# Minibinder design against large ribosomal subunit protein bL17

The target is large ribosomal subunit protein bL17 from Campylobacterales.

Target sequence: MRHKHGYRKLGRTSSHRKALLKNLAIALIEHNKIETGIYKAKELRSYIEKLTTAARVGDFNAHRHVFAYLQNKEATHKLVTEIAPKYAQRNGGYTRIQRTTFRRGDASTLATIEFV

Starting binder sequence: QSRKERTEEIAEELVEKFTPKEVVAIAKELGAPKSLYKALLDPNKTQEEYEYFVWLMVDLVLAEQ

In silico complex, binder last:
């Protein structure tokens, strides 16, 4: 056994990544704007915009759906009742990403992501 | 005492002192939506989901006062 089937890439990496995205999403909801690495900001954008689209419905099913992802009562309530209703008249485009540093290497590039 | 503090205290008391069926009976008397009753009785709900839905019910009731 050469190292080696034991490190299946699926599943375990996805779960860890989902937990990190959940925490970033909670921070974004709480502060309306956060700074993180550019690639995390892009990944967070996809995550949060899907949740925001679901949250716009504003019924209890929307609350249940969003809470299942965020597992955080304050963030869920704020997204469904305060943030998402602002976007009732459009589909997508709820956030904006802007680079904030231009250091060497894209991996070190920071960006803000914010609700517009 | 702020409304958010009252909501939290009442919701904690309901979760602590009453079964989900008893909480649904309270929700019905208060006019909560039927989708909330189903959520409170869902056998697949987590404890955290249950607590959120009780909290949301109390928030809605207090908002109408």
């Amino acid at each position: 056994m050469r190292h080696k089937h034991g490190y299946r890439k699926l599943g375990r990496t996805s779960s860890h990544r989902k937990a990190l995205l959940k925490n970033l999403a909670i921070a974004l909801i709480e502060h309306n704007k956060i700074e993180t690495g550019i690639y995390k900001a892009k990944e967070l954008r996809s995550y949060i915009e899907k949740l925001t689209t679901a949250a716009r419905v504003g019924d209890f099913n929307a609350h249940r759906h969003v809470f299942a992802y965020l597992q955080n009562k304050e963030a869920t309530h704020k997204l469904v009742t305060e943030i998402a209703p602002k976007y009732a008249q459009r589909n997508g485009g709820y956030t904006r990403i802007q680079r904030t540093t231009f250091r060497r290497g894209d991996a070190s590039t920071l960006a803000t992501i914010e609700f517009v | 005492q702020s409304r958010k503090e009252r909501t939290e205290e009442i919701a904690e008391e309901l979760v602590e002192k009453f079964t989900p069926k008893e909480v649904v009976a309270i929700a019905k008397e208060l006019g909560a939506p039927k989708s909330l009753y189903k959520a409170l009785l869902d056998p697949n709900k987590t404890q955290e989901e249950y607590e959120y839905f009780v909290w949301l019910m109390v928030d809605l009731v207090l908002a109408e006062q």

Every structure and binding effect described here is a computational prediction, not a measurement.

## Mutant 1

A to Q at position 39, in binder helix 3, versus the starting design: predicted binding is far stronger. A39 only grazes target R64, whereas Q39 rests against target F60 and hydrogen bonds to N61 and R64. Binder E49 also gains contact with target R64, and binder F53 with target H63. The longer side chain probably fills space that alanine leaves empty. This mutant becomes the current lead.

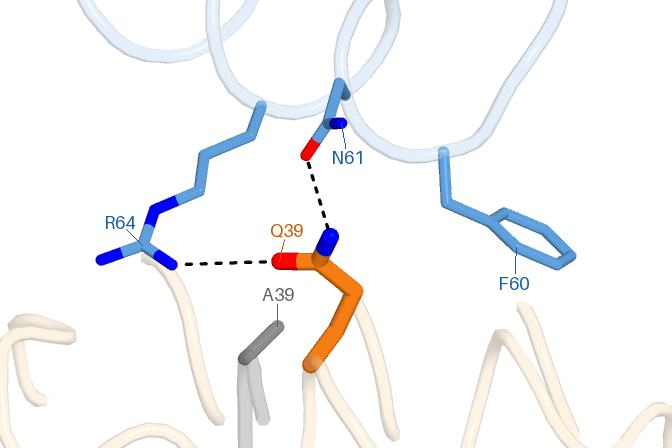
A to Q at position 39 beside target F60, N61 and R64, with the old side chain gray, the new one orange and target residues blue. In every panel, a dashed line is a polar contact in that particular model; the text goes by what most predictions agree on, which may be fewer bonds.

## Mutant 2

With E to W at position 48, in binder helix 4, the predicted interaction with the target suffers badly. E48 lies against target F67, and W48 keeps that contact while also reaching target Q71. The contacts do not explain the loss, though the bulky indole may be hard to accommodate here. The current lead stands.

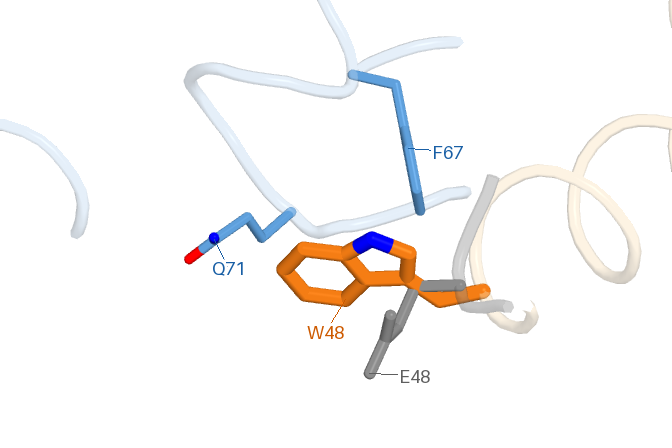
E to W at position 48, with target F67 and Q71.

## Mutant 3

According to the structural model, D to A at position 42, in a binder loop, leaves binding essentially unaffected. D42 forms a salt bridge with target R64, which alanine scarcely reaches, and binder E49 also loses its packing against that arginine. The salt bridge appears dispensable, perhaps because pairing the charges barely repays the cost of removing their water. The substitution is not kept.

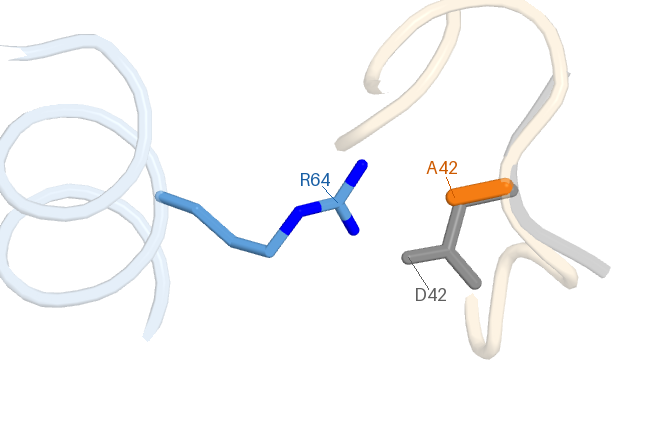
D to A at position 42, with target R64.

## Mutant 4

If K to I at position 45 and E to A at position 48 are made, binding is predicted to be better. In the binder loop, K45 hardly meets target R64, while I45 packs against it, plausibly using the arginine's nonpolar stem. In helix 4, A48 retains the contact E48 makes with target F67. Neither substitution is tested alone, so the credit belongs to the pair. Both enter the current lead.

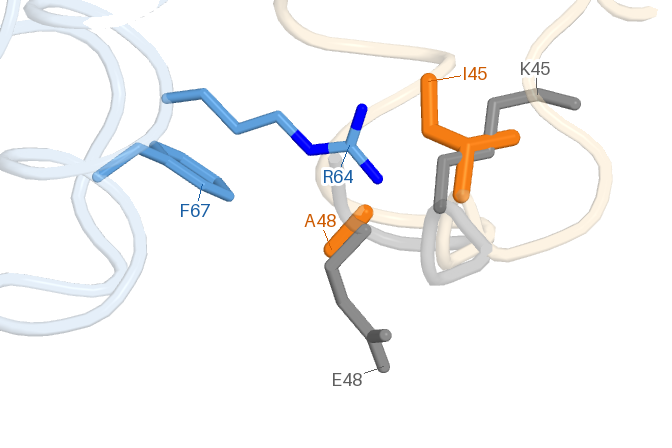
K to I at position 45 and E to A at position 48, with target R64 and F67.

## Mutant 5

The mutant with F to E at position 53 and L to N at position 56 is set against the current lead, and its predicted binding is far inferior. In helix 4, F53 covers target F60, H63 and R64, and binder L56 meets target F60 and H63. The mutant cannot be placed reliably on the target. Polar side chains probably disrupt a hydrophobic center of the interface, and both are dropped.

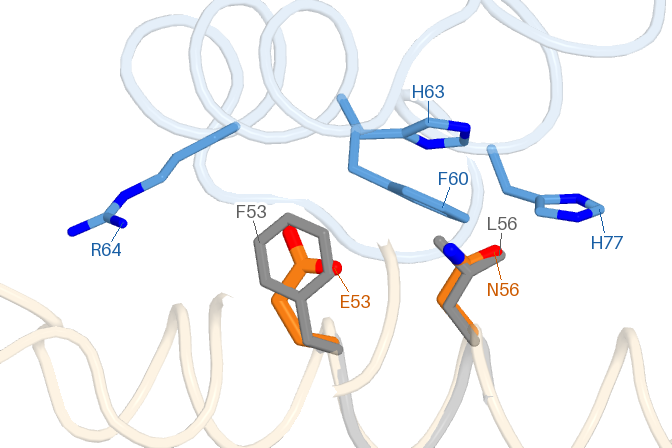
F to E at position 53 and L to N at position 56, laid onto the current lead's pose, with target F60, H63, R64 and H77.

## Mutant 6

With P to Y at position 33 and L to F at position 36, the modelled interface binds far worse. Binder P33, in a loop, and L36, in helix 3, both touch target F60. F36 still does, but Y33 finds no stable partner. Binder Q39 loses its hydrogen bonds to target N61 and R64, and binder I45 leaves R64, suggesting that the larger rings displace this stretch of the binder. The current lead is unchanged.

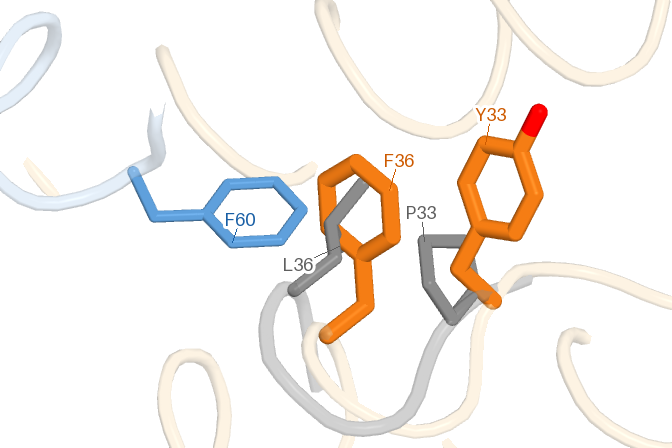
P to Y at position 33 and L to F at position 36, with target F60.

## Mutant 7

A to G at position 27 plus A to I at position 32 versus the current lead: predicted binding is stronger. Neither position 27, in helix 2, nor position 32, in a loop, holds a lasting target contact before or after, so contacts do not explain the gain. An effect on the binder's own fold is possible. Both substitutions are carried into the current lead.

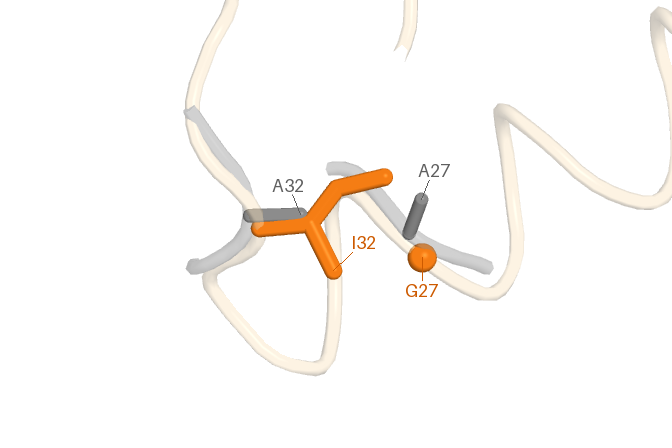
A to G at position 27 and A to I at position 32, with no target residue near enough to draw.

## Mutant 8

With S to M at position 35 and Y to L at position 52, the predicted interaction suffers greatly. In helix 3, M35 touches target F60 as S35 does. In helix 4, Y52 hydrogen bonds to target H63 and nestles among H63, F67, K73 and T76, of which leucine keeps only F67 and K73.

Binder W55 and L56 gain contacts with target E74 and H77, respectively, while binder I45 and L60 lose theirs with target R64 and F60. Losing the tyrosine is the likelier cause, although it is not isolated. Neither substitution is kept.

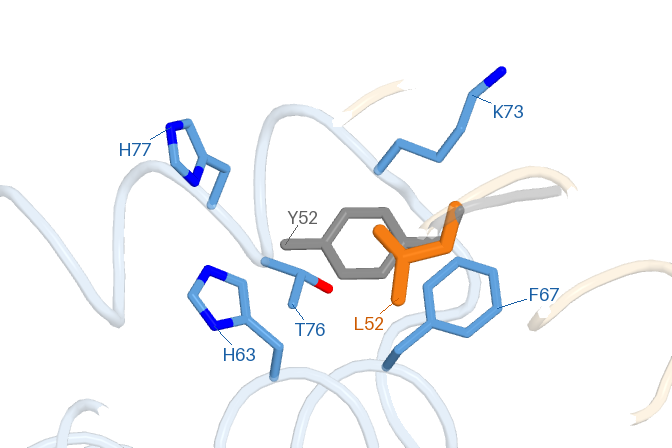
Y to L at position 52, with target H63, F67, K73, T76 and H77.

## Mutant 9

According to the structural model, P to I at position 33 decreases binding. Both side chains lie against target F60, so the contacts offer no clear reason. Proline restricts the backbone and may hold this binder loop in a useful shape. The current lead keeps P33.

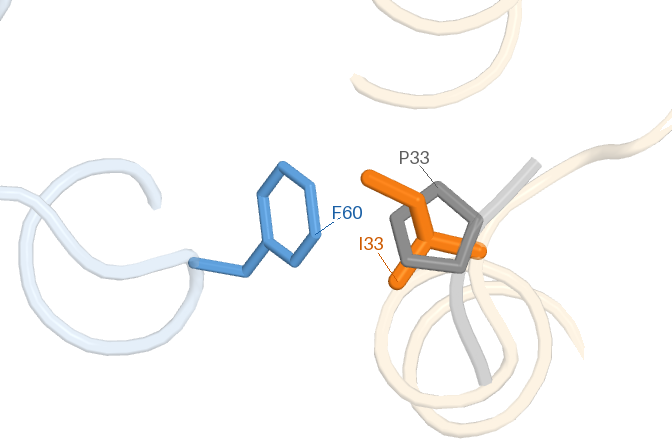
P to I at position 33, with target F60.

## Mutant 10

If F to Y at position 53 is made, binding is expected to be far poorer. Y53 still packs against target F60 and R64 and adds a hydrogen bond to the F60 backbone, but it loses the phenylalanine's contact with target H63. Binder I45 also parts from target R64. The site seems too snug to take a hydroxyl without shifting the ring, a cost the new bond apparently cannot offset. F53 stays.

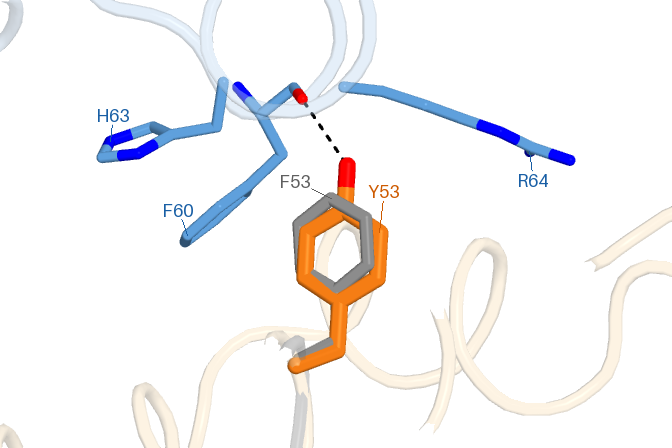
F to Y at position 53, with target F60, H63 and R64.

## Mutant 11

Set against the current lead, the mutant with D to W at position 42 and E to W at position 49 has far inferior predicted binding. Binder D42 and E49, the latter in helix 4, both form salt bridges with target R64. W42 only brushes that arginine, W49 keeps the packing against target R64 and F67 without the charge, and binder I45 loses contact with R64.

Since D42 is dispensable in mutant 3, the likelier causes are the added bulk, the loss of E49's charge, or the removal of both acids together. The pair is discarded.

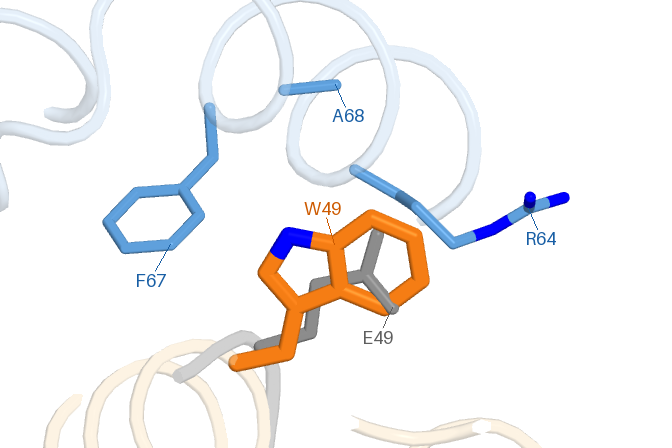
E to W at position 49, with target R64, F67 and A68.

## Mutant 12

With F to K at position 53 and L to Q at position 56, the modelled interface binds far worse. The original pair packs against target F60 and H63, but no trustworthy bound arrangement emerges for the mutant. Together with mutant 5, this points to lost hydrophobic packing more than to the sign of the charge. The current lead stands.

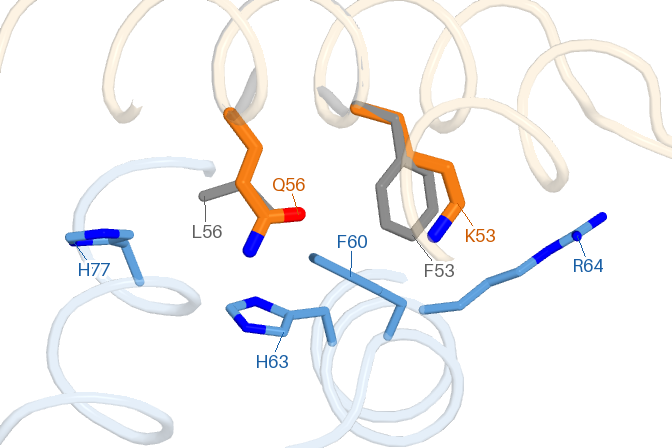
F to K at position 53 and L to Q at position 56, laid onto the current lead's pose, with target F60, H63, R64 and H77.

## Mutant 13

E to D at position 8 plus Q to L at position 39 versus the current lead: predicted binding is about equivalent. In helix 1, D8 keeps the salt bridge with target K73 and avoids E8's proximity to the like charge of target E74. L39 still touches target F60 but cannot hydrogen bond to N61 or R64, and binder I45 loses its contact with R64.

Packing may therefore matter more than hydrogen bonding at position 39, unless a gain from D8 masks a loss. Neither substitution is adopted.

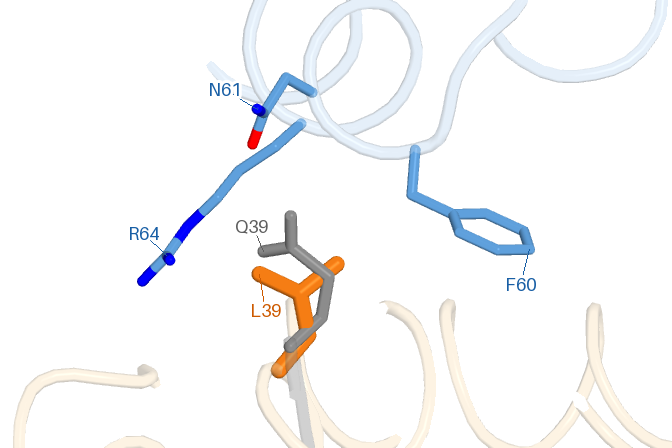
Q to L at position 39, with target F60, N61 and R64.

## Mutant 14

With F to Y at position 18, the predicted interaction is essentially unaffected. This binder loop position makes no consistent target contact with either ring, so the added hydroxyl presumably has little to alter at the interface. F18 is retained.

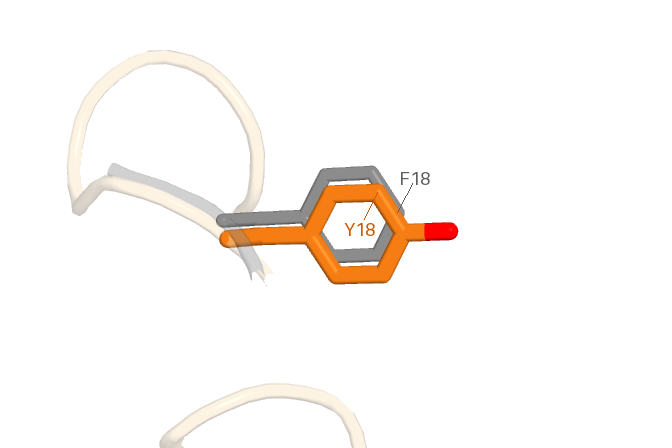
F to Y at position 18, with no target residue near enough to draw.

## Mutant 15

According to the structural model, Y to A at position 52 with L to F at position 56 sharply decreases binding. A52 touches only target F67, giving up the hydrogen bond to H63 and the rest of the tyrosine's packing. F56 keeps target F60 and H63 and adds K73 and H77. Binder K4 and W55 gain contact with target E74, while binder P33 and S35 leave target F60.

The new contacts apparently cannot replace Y52, though F56 may itself push the binder out of position. Both substitutions are dropped.

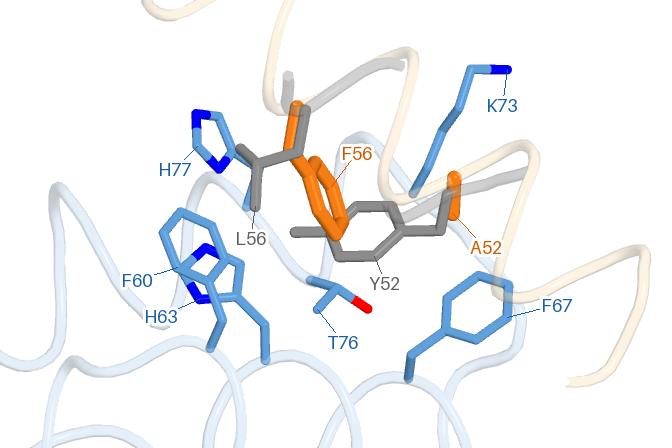
Y to A at position 52 and L to F at position 56, with target F60, H63, F67, K73, T76 and H77.

## Mutant 16

If E to Y at position 8 and E to D at position 49 are made, binding is expected to be comparable. Y8 trades the salt bridge with target K73 for packing against E74, which also gains a salt bridge with binder K4. D49 keeps the salt bridge with target R64 but no longer packs against R64 or F67. Binder A48 and L60 lose contact with target F67 and F60, respectively.

Charge may matter more than length at position 49, or gains and losses may cancel. The current lead is unchanged.

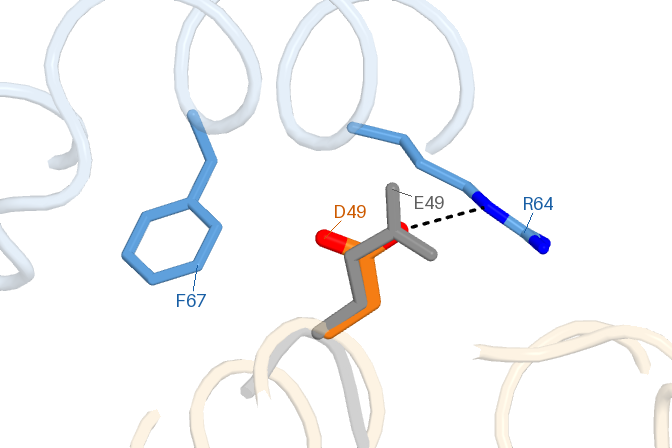
E to D at position 49, with target R64 and F67.

## Mutant 17

The mutant with L to Y at both positions 36 and 56 is set against the current lead, and its computed binding is far inferior. Both leucines touch target F60, and neither tyrosine does. Y36 has no steady partner, while Y56 keeps target H63 and picks up H77. Binder P33 and S35 also leave target F60, and binder Q39 loses its hydrogen bond to target N61. The larger, more polar rings seem to break up the cluster around F60. Neither is kept.

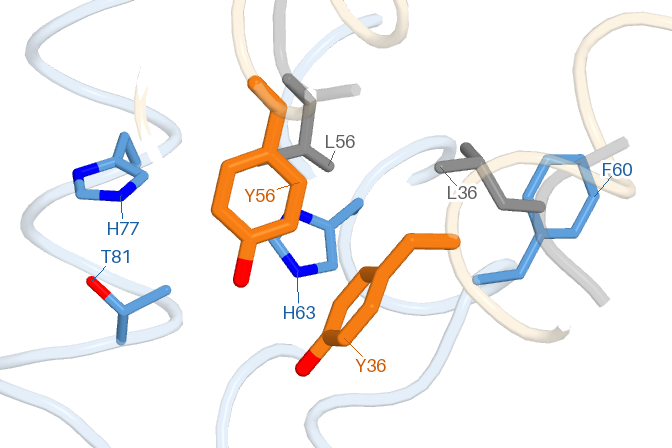
L to Y at positions 36 and 56, with target F60, H63, H77 and T81.

## Mutant 18

With E to Q at position 49 and Y to T at position 52, the modelled interface binds far worse. The mutant has no dependable placement, so its contacts are unknown. Glutamine lacks the charge that pairs E49 with target R64, and threonine is probably too short to span target H63, F67, K73 and T76 as Y52 does. Either could contribute, and the current lead stands.

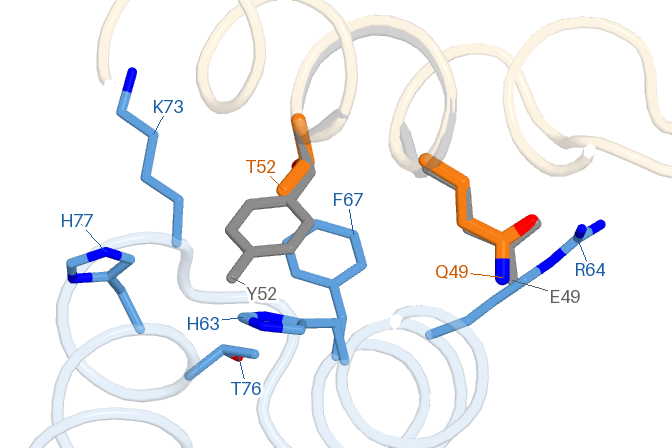
E to Q at position 49 and Y to T at position 52, laid onto the current lead's pose, with target H63, R64, F67, K73, T76 and H77.

## The final design

The best design is mutant 7, which carries A to G at position 27, A to I at position 32, A to Q at position 39, K to I at position 45 and E to A at position 48. Its predicted binding is far stronger than the starting design's, and its interface is modelled with confidence.

Final binder sequence: QSRKERTEEIAEELVEKFTPKEVVAIGKELGIPKSLYKQLLDPNITQAEYEYFVWLMVDLVLAEQ

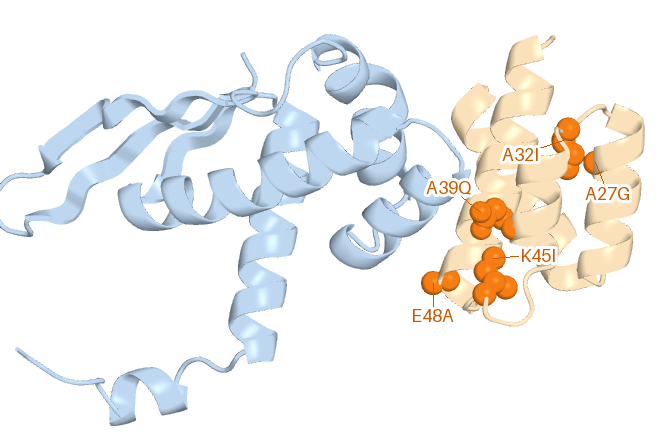
The final complex, with the target pale blue, the binder pale orange and side chains that differ from the start as orange spheres.

## What this target wants from a binder

The predictions favor a closely fitted hydrophobic center on binder helix 4. F53 and L56 cover target F60 and H63, while binder Y52 hydrogen bonds to target H63 and reaches F67, K73 and T76. Every mutant altering these binder residues has far weaker predicted binding, although only position 53 is changed alone. Binder W55 lies against target K73 and H77, but its importance is untested.

Around target F60, the predictions favor proline at binder position 33, leucine at 36 and a side chain longer than alanine at 39, where glutamine is best supported. Near target R64, they favor keeping an acid at position 49, and isoleucine at 45 paired with alanine at 48. The salt bridges from binder positions 8 and 42 appear negotiable. Binder G27 and I32 help as a pair without steady target contact.

The changes to avoid are polar or charged pairs at binder positions 53 and 56, tyrosine at 53, smaller residues at 52 and tryptophan at 48. Aromatic replacements at 33, 36, 42, 49 and 56 also fare poorly in the combinations tried. Across this site, the predictions favor preserving the fit around target F60, H63 and R64 over reaching for extra contacts with large rings.